Fitting an antibody to a charged helical surface

How could an antibody cover a patch of hydrophobic side chains while satisfying the charges all around it? That was the problem posed by a helix-turn-helix conjugative transposon-like domain-containing protein from Paenibacillus sonchi, whose site mixed greasy helical surface with acids and arginines.

The target sequence: METKNDTAAITDREFVELLHAAKQQQPEAILKIIGLFQEDIEAVSQRIRIPREDAVSHIVTELLKTHHE

The starting antibody Fv: VH: QVQLVQSGAEVKKPGASVKVSCKASGYTFTSNNMHWVRQAPGQGLEWMGETDGDGDETTYNEKFKGKATMTRDTSTSTAYMELSSLRSEDTAVYYCTILTRSIFALAYWGQGTLVTVSS VL: DIVMTQTPLSLSVTPGQPASISCRSSQSVQLTRWLTLLEWYLQKPGQSPKLLIYKASDRFSGVPDRFSGSGSGTDFTLKISRVEAEDVGVYYCFQNTQPPLTFGQGTKLEIK

A model of the two together, with the target as the first chain:
């Protein structure tokens, strides 16, 4: 079966749309963010000792800050 | 409103022990990590360790392993730090402070507890 | 251990003038590719430390906008655009990324 890394093909615009969808709690966007940022999610949740969903939410917020126009 | 109230100043002789308390209110005690910081007279701040909000895990600065023991009582929302085998260089102000999840920073501090060790 | 080095260790500033404090870490204080757990604290005489800046540049609630933080990686700066009398005290940078968590040595700010 096909194993593709969607991150290799994603544009900056598509990425920002993904972040907004994840902030709106869309499940497929959240799963894609988890796939893209697993190491960062683990680093936050282990250092600060918070649930993974809170770490995901925090990371999405921080990424939107860096891509804010 | 978040508040951390520490126990009062202590005067101890070398070799004794002291237990400093830090009573928390105004937040969910189990959802924020408690940190301890010391400040020797005229000196800077020094991180001693942290205990997670659930109390299952404590990370010590290696300098204070064997010297400090950090515990807590969730039923009273109180954190404790015990210093054993006190020496004169343990004379310092000891602060409790909490890391808040929303900002990942030590946002709220106790008033400090002076522990004086003298013969 | 990550060593945090502040410069200068002492500042004497005329009221209304700017002040700038540098903090350099011995290694990166980034937790993730985008998250830097670098904080600034002010300890006024006789008081507990108070948080000013977190995540290198975010101002804590109630902190006046004359305080700003900047920097990335290993080099960080706290700026006060117009120093006021109540700004007197010792300023500490702090890394919250890797235990043992470490403070800089402090920078004492005085009014000229």

Every structure here, and every verdict on whether binding rose, fell or held, came from computation rather than measurement. Numbering runs sequentially along each chain. Antibody residues are labelled heavy-chain or light-chain, and all others belong to the target. Each trial was built on the best design so far, the reference, and compared with it.

The first trial combined heavy-chain Asp52Tyr and Arg101Phe with light-chain Lys55Gln. The original residues, respectively, lay against Arg49, lay against Ile50, and bonded to His58 and Glu62. Predicted binding was essentially unchanged, so the reference stood. The phenylalanine covered Ile48 as well as Ile50, but the glutamine only grazed its partners, and hydrogen bonds to Arg49 disappeared. Added packing may have offset lost polar contacts.

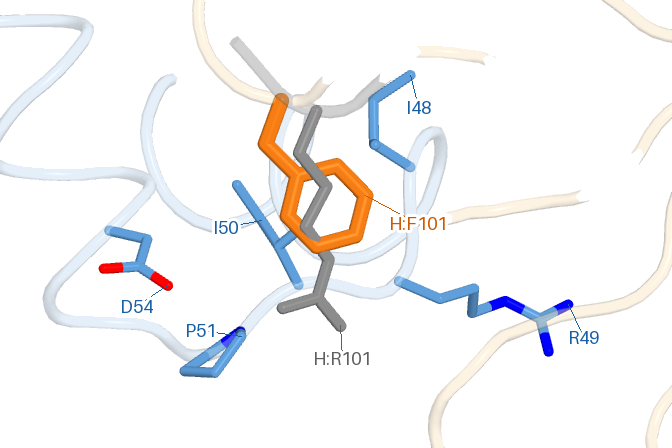
Heavy-chain Arg101Phe near Ile48 and Ile50, with the old side chain gray, the new one orange and target residues blue. Here and below, any dashes link polar atoms that lie close in one sampled model; some don't hold up in repeat predictions, and the text doesn't count them.

The second trial brought heavy-chain Asp52Ser, beside Arg49, and light-chain Leu35Ile and Pro99Trp. The leucine had brushed Val44, His58 and Glu62, while the proline had no steady contact. This was a predicted gain, and all three mutations entered the reference. The isoleucine settled against Glu62, the tryptophan against Arg47 and Arg49, and heavy-chain Arg101 found a salt bridge to Asp54. Aromatic rings suit arginine's flat, charged end, which may have helped.

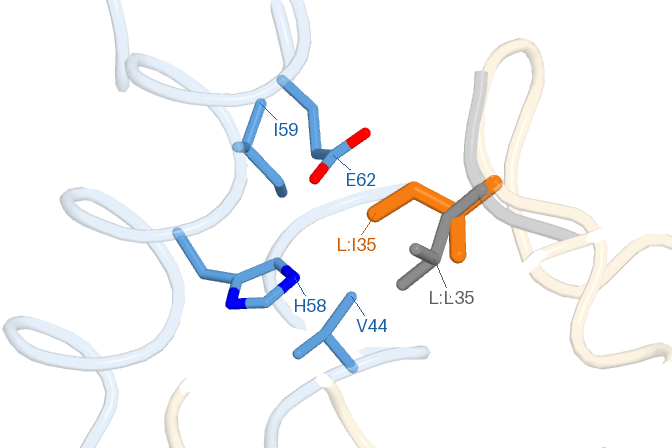
Light-chain Leu35Ile with Val44, His58, Ile59 and Glu62.

Next came heavy-chain Arg101Leu with light-chain Ile35Val and Asp58Gly. The arginine had touched Ile50 and Asp54, the isoleucine Glu62, and the aspartate had paired with Lys65 close to Glu62. The variant was predicted to bind more weakly. Leucine kept the Ile50 contact, but both salt bridges vanished and valine hardly reached the target, plausibly leaving too little to compensate.

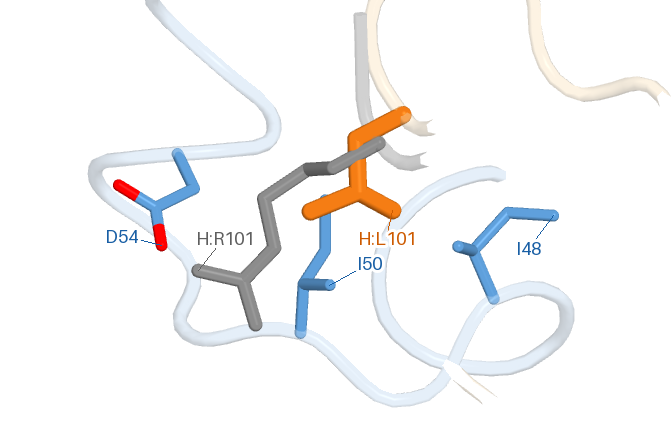
Heavy-chain Arg101Leu with Ile48, Ile50 and Asp54.

The fourth trial made light-chain Ile35Leu, Thr97Asn and Trp99Pro, replacing residues that rested on Glu62, skimmed Arg47, and lay across Arg47 and Arg49. A large predicted loss followed. None of the replacements made more than glancing contact. Two were reversions, suggesting that the earlier light-chain mutations mattered, although the asparagine could share the blame.

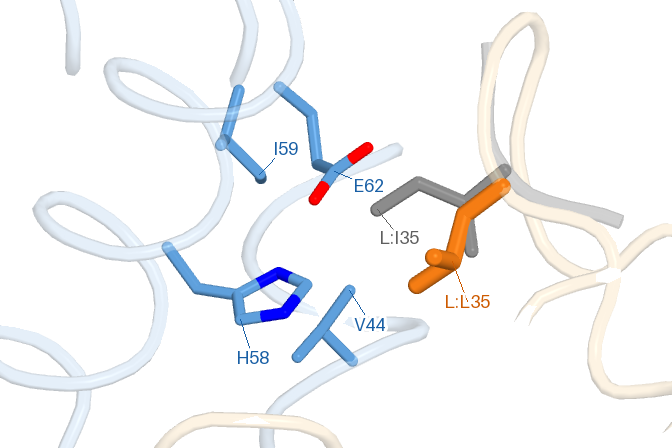
Light-chain Ile35Leu beside Val44, His58, Ile59 and Glu62.

In the fifth trial, heavy-chain Thr59Leu and Ser102Lys joined light-chain Leu101Ala. The threonine had hydrogen-bonded to Arg49, the serine had grazed His58, and the leucine had leaned on Arg47. The result was a poorer predicted binder. The lysine gained a backbone hydrogen bond to His58, but the new leucine offered Arg49 only packing, and light-chain Trp99 left both arginines. Loosening around that pair was a likely cost.

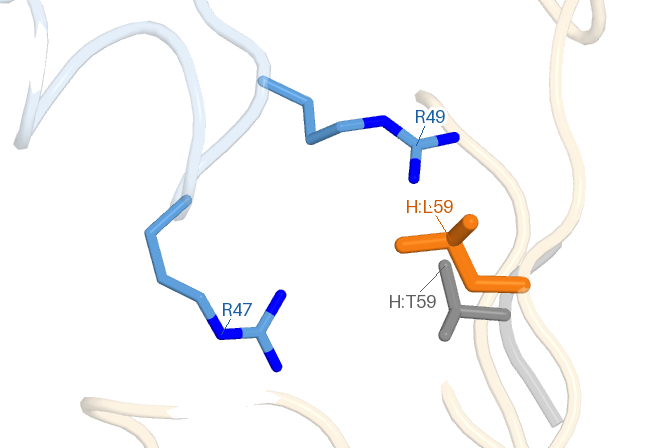
Heavy-chain Thr59Leu with Arg47 and Arg49.

The sixth trial paired heavy-chain Arg101Tyr, at the contact with Ile50 and Asp54, with light-chain Trp99Pro, at the contact with Arg47 and Arg49. Predicted binding weakened. Tyrosine covered Ile48 and Ile50 but gave up the salt bridge, and proline scarcely met Arg47. Extra hydrophobic contact apparently could not repay those losses.

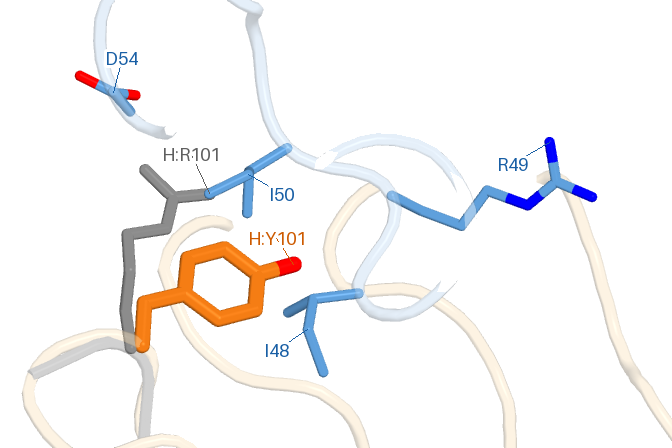
Heavy-chain Arg101Tyr among Ile48, Arg49, Ile50 and Asp54.

Trial seven introduced light-chain Thr32Arg, Arg33Lys and Leu101Phe. The threonine had touched Asp40, the arginine had bonded to Asp40 and lain against Phe37, and the leucine had touched Arg47. This design was predicted to bind much more weakly. The new arginine took over the Asp40 salt bridge while the lysine lost steady contact. Phenylalanine still met Arg47, but heavy-chain Glu50 lost its bridge to that residue, perhaps through crowding.

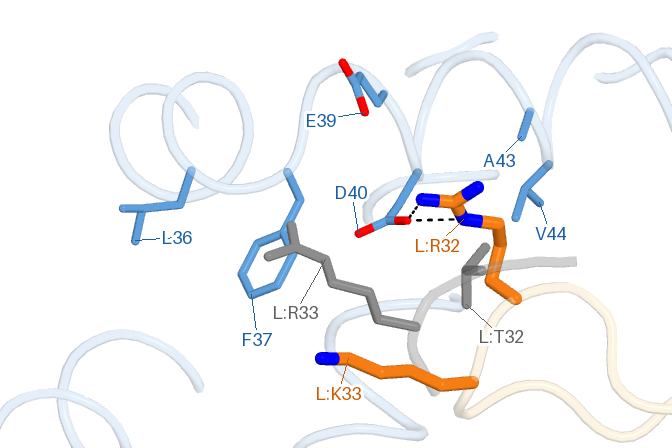
Light-chain Thr32Arg and Arg33Lys near Phe37, Asp40 and Ala43.

The eighth trial tested heavy-chain Phe104His and light-chain Leu31Tyr. The phenylalanine had covered Val44, Ile48, Ile50 and His58, and the leucine Ala43, Val44 and Arg47. The predicted loss was large. The antibody shifted on the target, tyrosine hydrogen-bonded to the backbone of Ile48 and Ile50, and both positions left Val44. The heavy-chain Glu50 bridge broke again. These more polar side chains probably fitted the hydrophobic patch poorly.

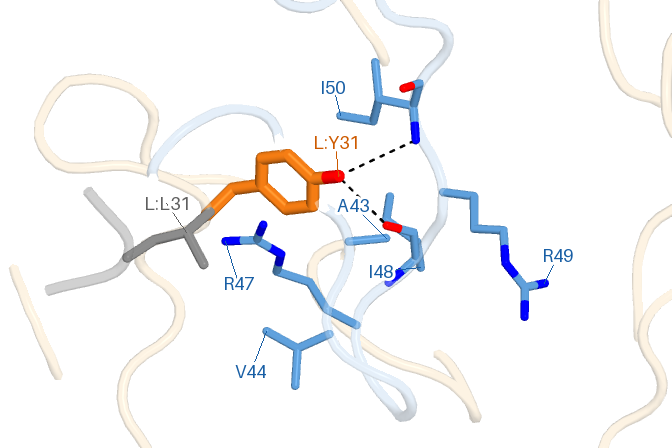
Light-chain Leu31Tyr with Ala43, Val44 and the stretch from Arg47 to Ile50.

Trial nine made light-chain Leu31Met, Trp34Tyr and Lys55Tyr. The leucine had covered Ala43, Val44 and Arg47; the tryptophan Phe37, Asp40, Ile59 and Leu63; and the lysine had bonded to His58 and Glu62. It yielded a far poorer predicted binder. Methionine kept the same partners, but one tyrosine relinquished Asp40 and Ile59, and the other the Glu62 salt bridge. That bridge had gone without net cost in the first trial, so it was unlikely to be the whole explanation.

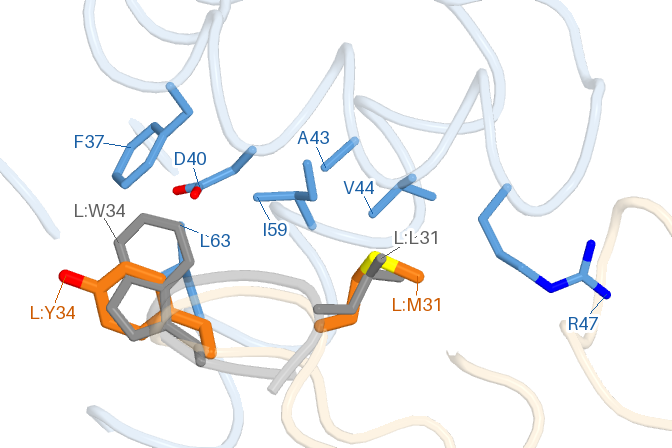
Light-chain Trp34Tyr and Leu31Met with Phe37, Asp40, Val44, Arg47 and Leu63.

The tenth trial combined heavy-chain Phe104Ile, on the patch around Ile48, with light-chain Trp34Gln, between Phe37, Asp40, Ile59 and Leu63. The pair was predicted to bind more tightly and was carried forward. Isoleucine retained Ile48, Ile50 and His58. Glutamine gave up Phe37 but hydrogen-bonded to Asp40 while still touching Ile59 and Leu63. A slimmer side chain with a polar tip may have suited that mixed surface, though neither mutation was tested alone.

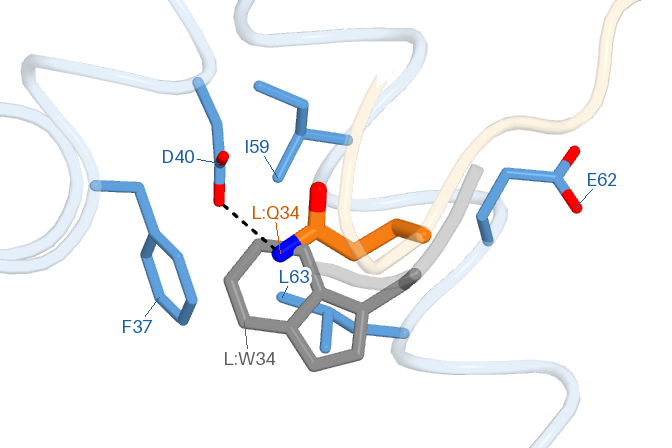
Light-chain Trp34Gln among Phe37, Asp40, Ile59 and Leu63.

Then came light-chain Gln30Leu, Thr32Pro and Thr97Ala. The glutamine had no steady contact, the first threonine touched Asp40, and the second made a backbone hydrogen bond with Arg47. Predicted binding tightened, and this became the reference. Leucine stayed off the target, alanine preserved the backbone bond, and proline reached Ala43 as well as Asp40. Light-chain Gln34 and Ile35 also packed more widely, perhaps because proline steadied their loop.

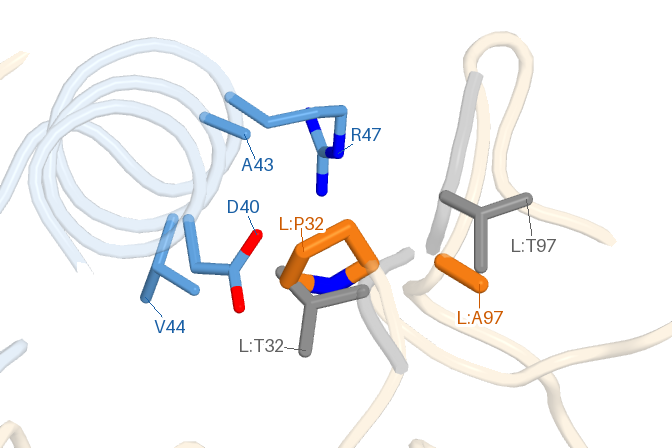
Light-chain Thr32Pro and Thr97Ala with Asp40, Ala43, Val44 and Arg47.

Trial twelve made heavy-chain Arg101Gly, Ser102Glu and Ile104Gly. The arginine had reached Ile50, Pro51, Asp54 and His58, the serine had brushed His58, and the isoleucine had covered Ile48 and His58. Predicted binding fell sharply. Backbone hydrogen bonds to His58 were present, but the loop's packing and its Asp54 bridge were largely or wholly gone. The glycines probably left it both hollow and floppy.

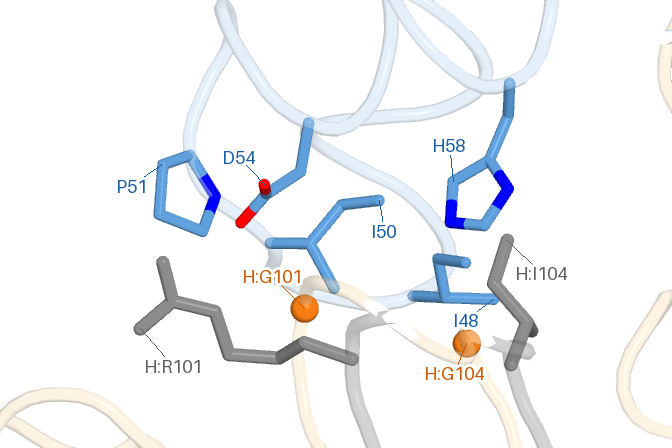
Heavy-chain Arg101Gly and Ile104Gly with Ile48, Ile50, Pro51, Asp54 and His58.

The thirteenth trial joined heavy-chain Ser52Arg and Glu57Gly to light-chain Ile35Pro. Serine had flanked Arg49, glutamate had formed a salt bridge with it, and isoleucine had spanned Val44, His58 and Glu62. The variant was a much poorer predicted binder. Arg49 now faced a positive charge and lacked its acidic partner, a likely penalty. Proline also lost Val44, and heavy-chain Glu50 let go of Arg47.

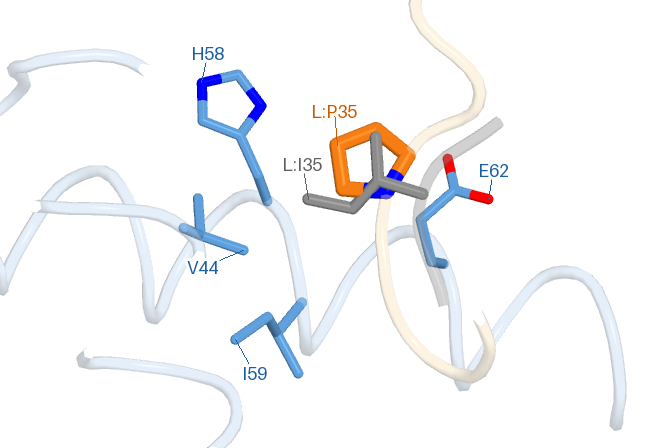
Light-chain Ile35Pro with Val44, His58, Ile59 and Glu62.

Trial fourteen combined heavy-chain Glu57Gly and Ile104Phe with light-chain Gln34Trp. The outgoing residues had bridged to Arg49, covered Ile48 and His58, and hydrogen-bonded to Asp40. This brought a large predicted loss. The restored rings regained Val44, Ile50 and Phe37, but the Arg49 bridge and the glutamine's hydrogen bond disappeared. Broader packing seemed a poor exchange for matched polar groups.

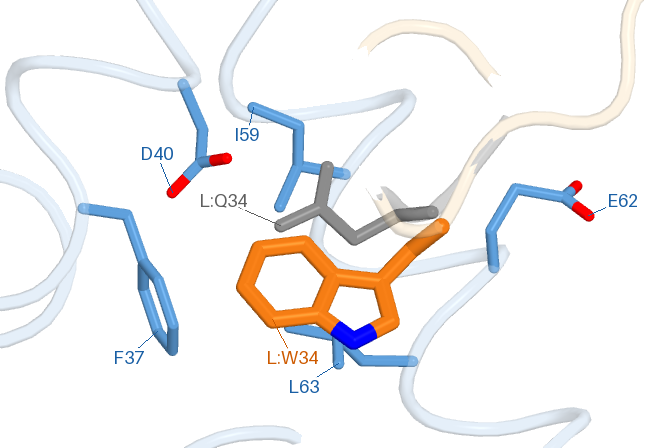
Light-chain Gln34Trp among Phe37, Asp40, Ile59 and Leu63.

In trial fifteen, heavy-chain Glu57Arg and Leu99Asn accompanied light-chain Asp58Arg. The acids had paired with Arg49 and Lys65, while the leucine only skimmed Ile48 and Ile50. The design was expected to bind far more weakly. Asparagine remained marginal, and although the light-chain arginine bridged to Glu62, the new arginines sat beside Arg49 and Lys65. Repulsion probably outweighed the new pairing.

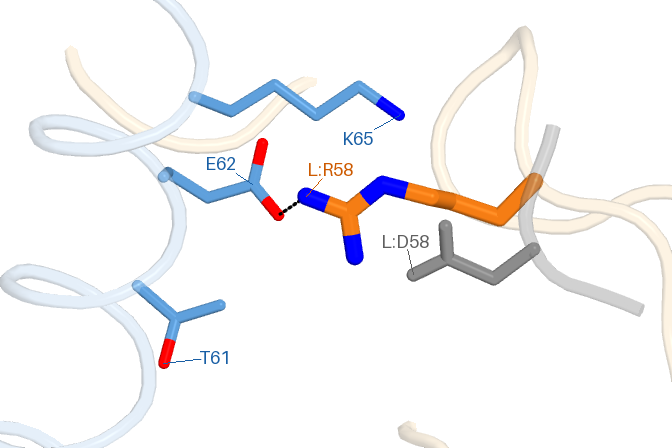
Light-chain Asp58Arg with Thr61, Glu62 and Lys65.

The sixteenth trial made light-chain Lys55Phe and Asn96Thr, where lysine had bonded to His58 and Glu62, and asparagine to Arg47 through backbone and side chain. A steep predicted loss resulted. Phenylalanine offered only packing, and threonine kept only the backbone bond. Given the earlier glutamine and tyrosine variants, a ring may have been awkward at light-chain position 55, but the lost Arg47 bond could matter as much.

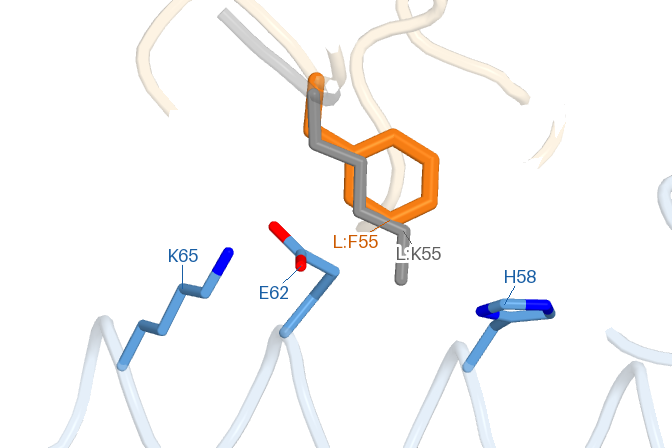
Light-chain Lys55Phe with His58, Glu62 and Lys65.

Trial seventeen tested heavy-chain Leu99Ala with light-chain Pro32Thr and Leu101Ile. The leucines had only grazed the target, one at Ile48 and Ile50 and the other at Arg47, while proline had rested on Asp40 and Ala43. Predicted binding was much weaker. Alanine lost contact, threonine left Ala43, and light-chain Ile35 left Val44. Such small changes did not explain so large a drop; loop support may have suffered.

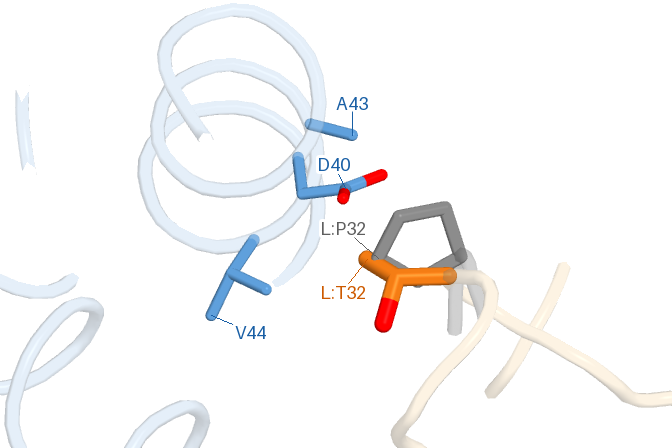
Light-chain Pro32Thr with Asp40, Ala43 and Val44.

Trial eighteen combined heavy-chain Glu57Ala and Thr59Ser, both at residues bonded to Arg49, with light-chain Arg33His, at a salt bridge to Asp40. The outcome was a predicted loss. Serine preserved its hydrogen bond, but alanine merely touched Arg49, and histidine offered Asp40 only a hydrogen bond. Giving up the charge pairs was the likely cause.

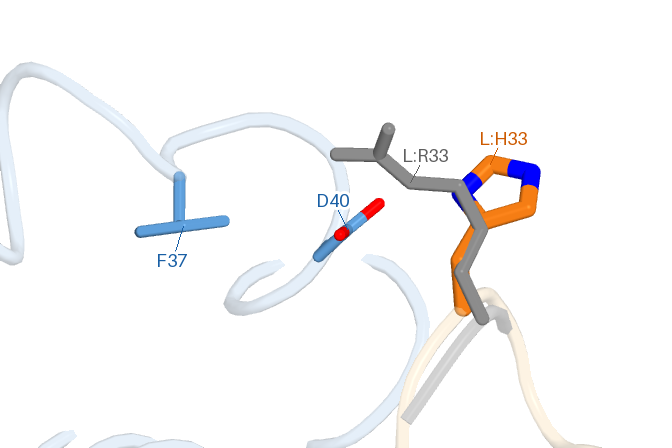
Light-chain Arg33His with Phe37 and Asp40.

The best design was therefore that of the eleventh trial, predicted to bind far more tightly than the start, with a confidently modelled interface. It carried heavy-chain Asp52Ser and Phe104Ile, and light-chain Gln30Leu, Thr32Pro, Trp34Gln, Leu35Ile, Thr97Ala and Pro99Trp.

Its sequence: VH: QVQLVQSGAEVKKPGASVKVSCKASGYTFTSNNMHWVRQAPGQGLEWMGETSGDGDETTYNEKFKGKATMTRDTSTSTAYMELSSLRSEDTAVYYCTILTRSIIALAYWGQGTLVTVSS VL: DIVMTQTPLSLSVTPGQPASISCRSSQSVLLPRQITLLEWYLQKPGQSPKLLIYKASDRFSGVPDRFSGSGSGTDFTLKISRVEAEDVGVYYCFQNAQWPLTFGQGTKLEIK

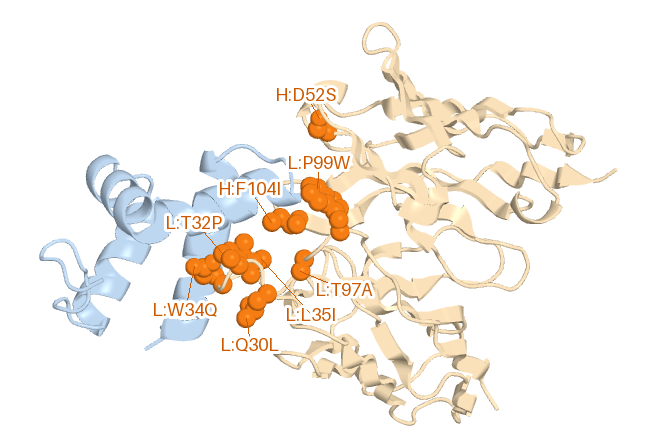
The final complex, with the target pale blue, the antibody pale orange and side chains that differ from the start as orange spheres.

What did this target want? Since mutations always came in groups, single preferences remained inferences. The predictions favored surrounding Arg47 and Arg49 with acids at heavy-chain Glu50 and Glu57, hydrogen-bonding groups at heavy-chain Thr59 and light-chain Asn96, and an aromatic face at light-chain Trp99. Along Ala43, Val44, Ile48 and His58, they favored aliphatic side chains: heavy-chain Ile104 and light-chain Leu31, Pro32 and Ile35.

Around that patch, they favored matched polar partners: light-chain Arg33 and Gln34 for Asp40, heavy-chain Arg101 for Asp54, and light-chain Lys55 and Asp58 for Glu62 and Lys65. They disfavored positive charge beside Arg49, glycine in place of contacting side chains, rings substituted for polar partners on the light chain, and any rearrangement that parted heavy-chain Glu50 from Arg47.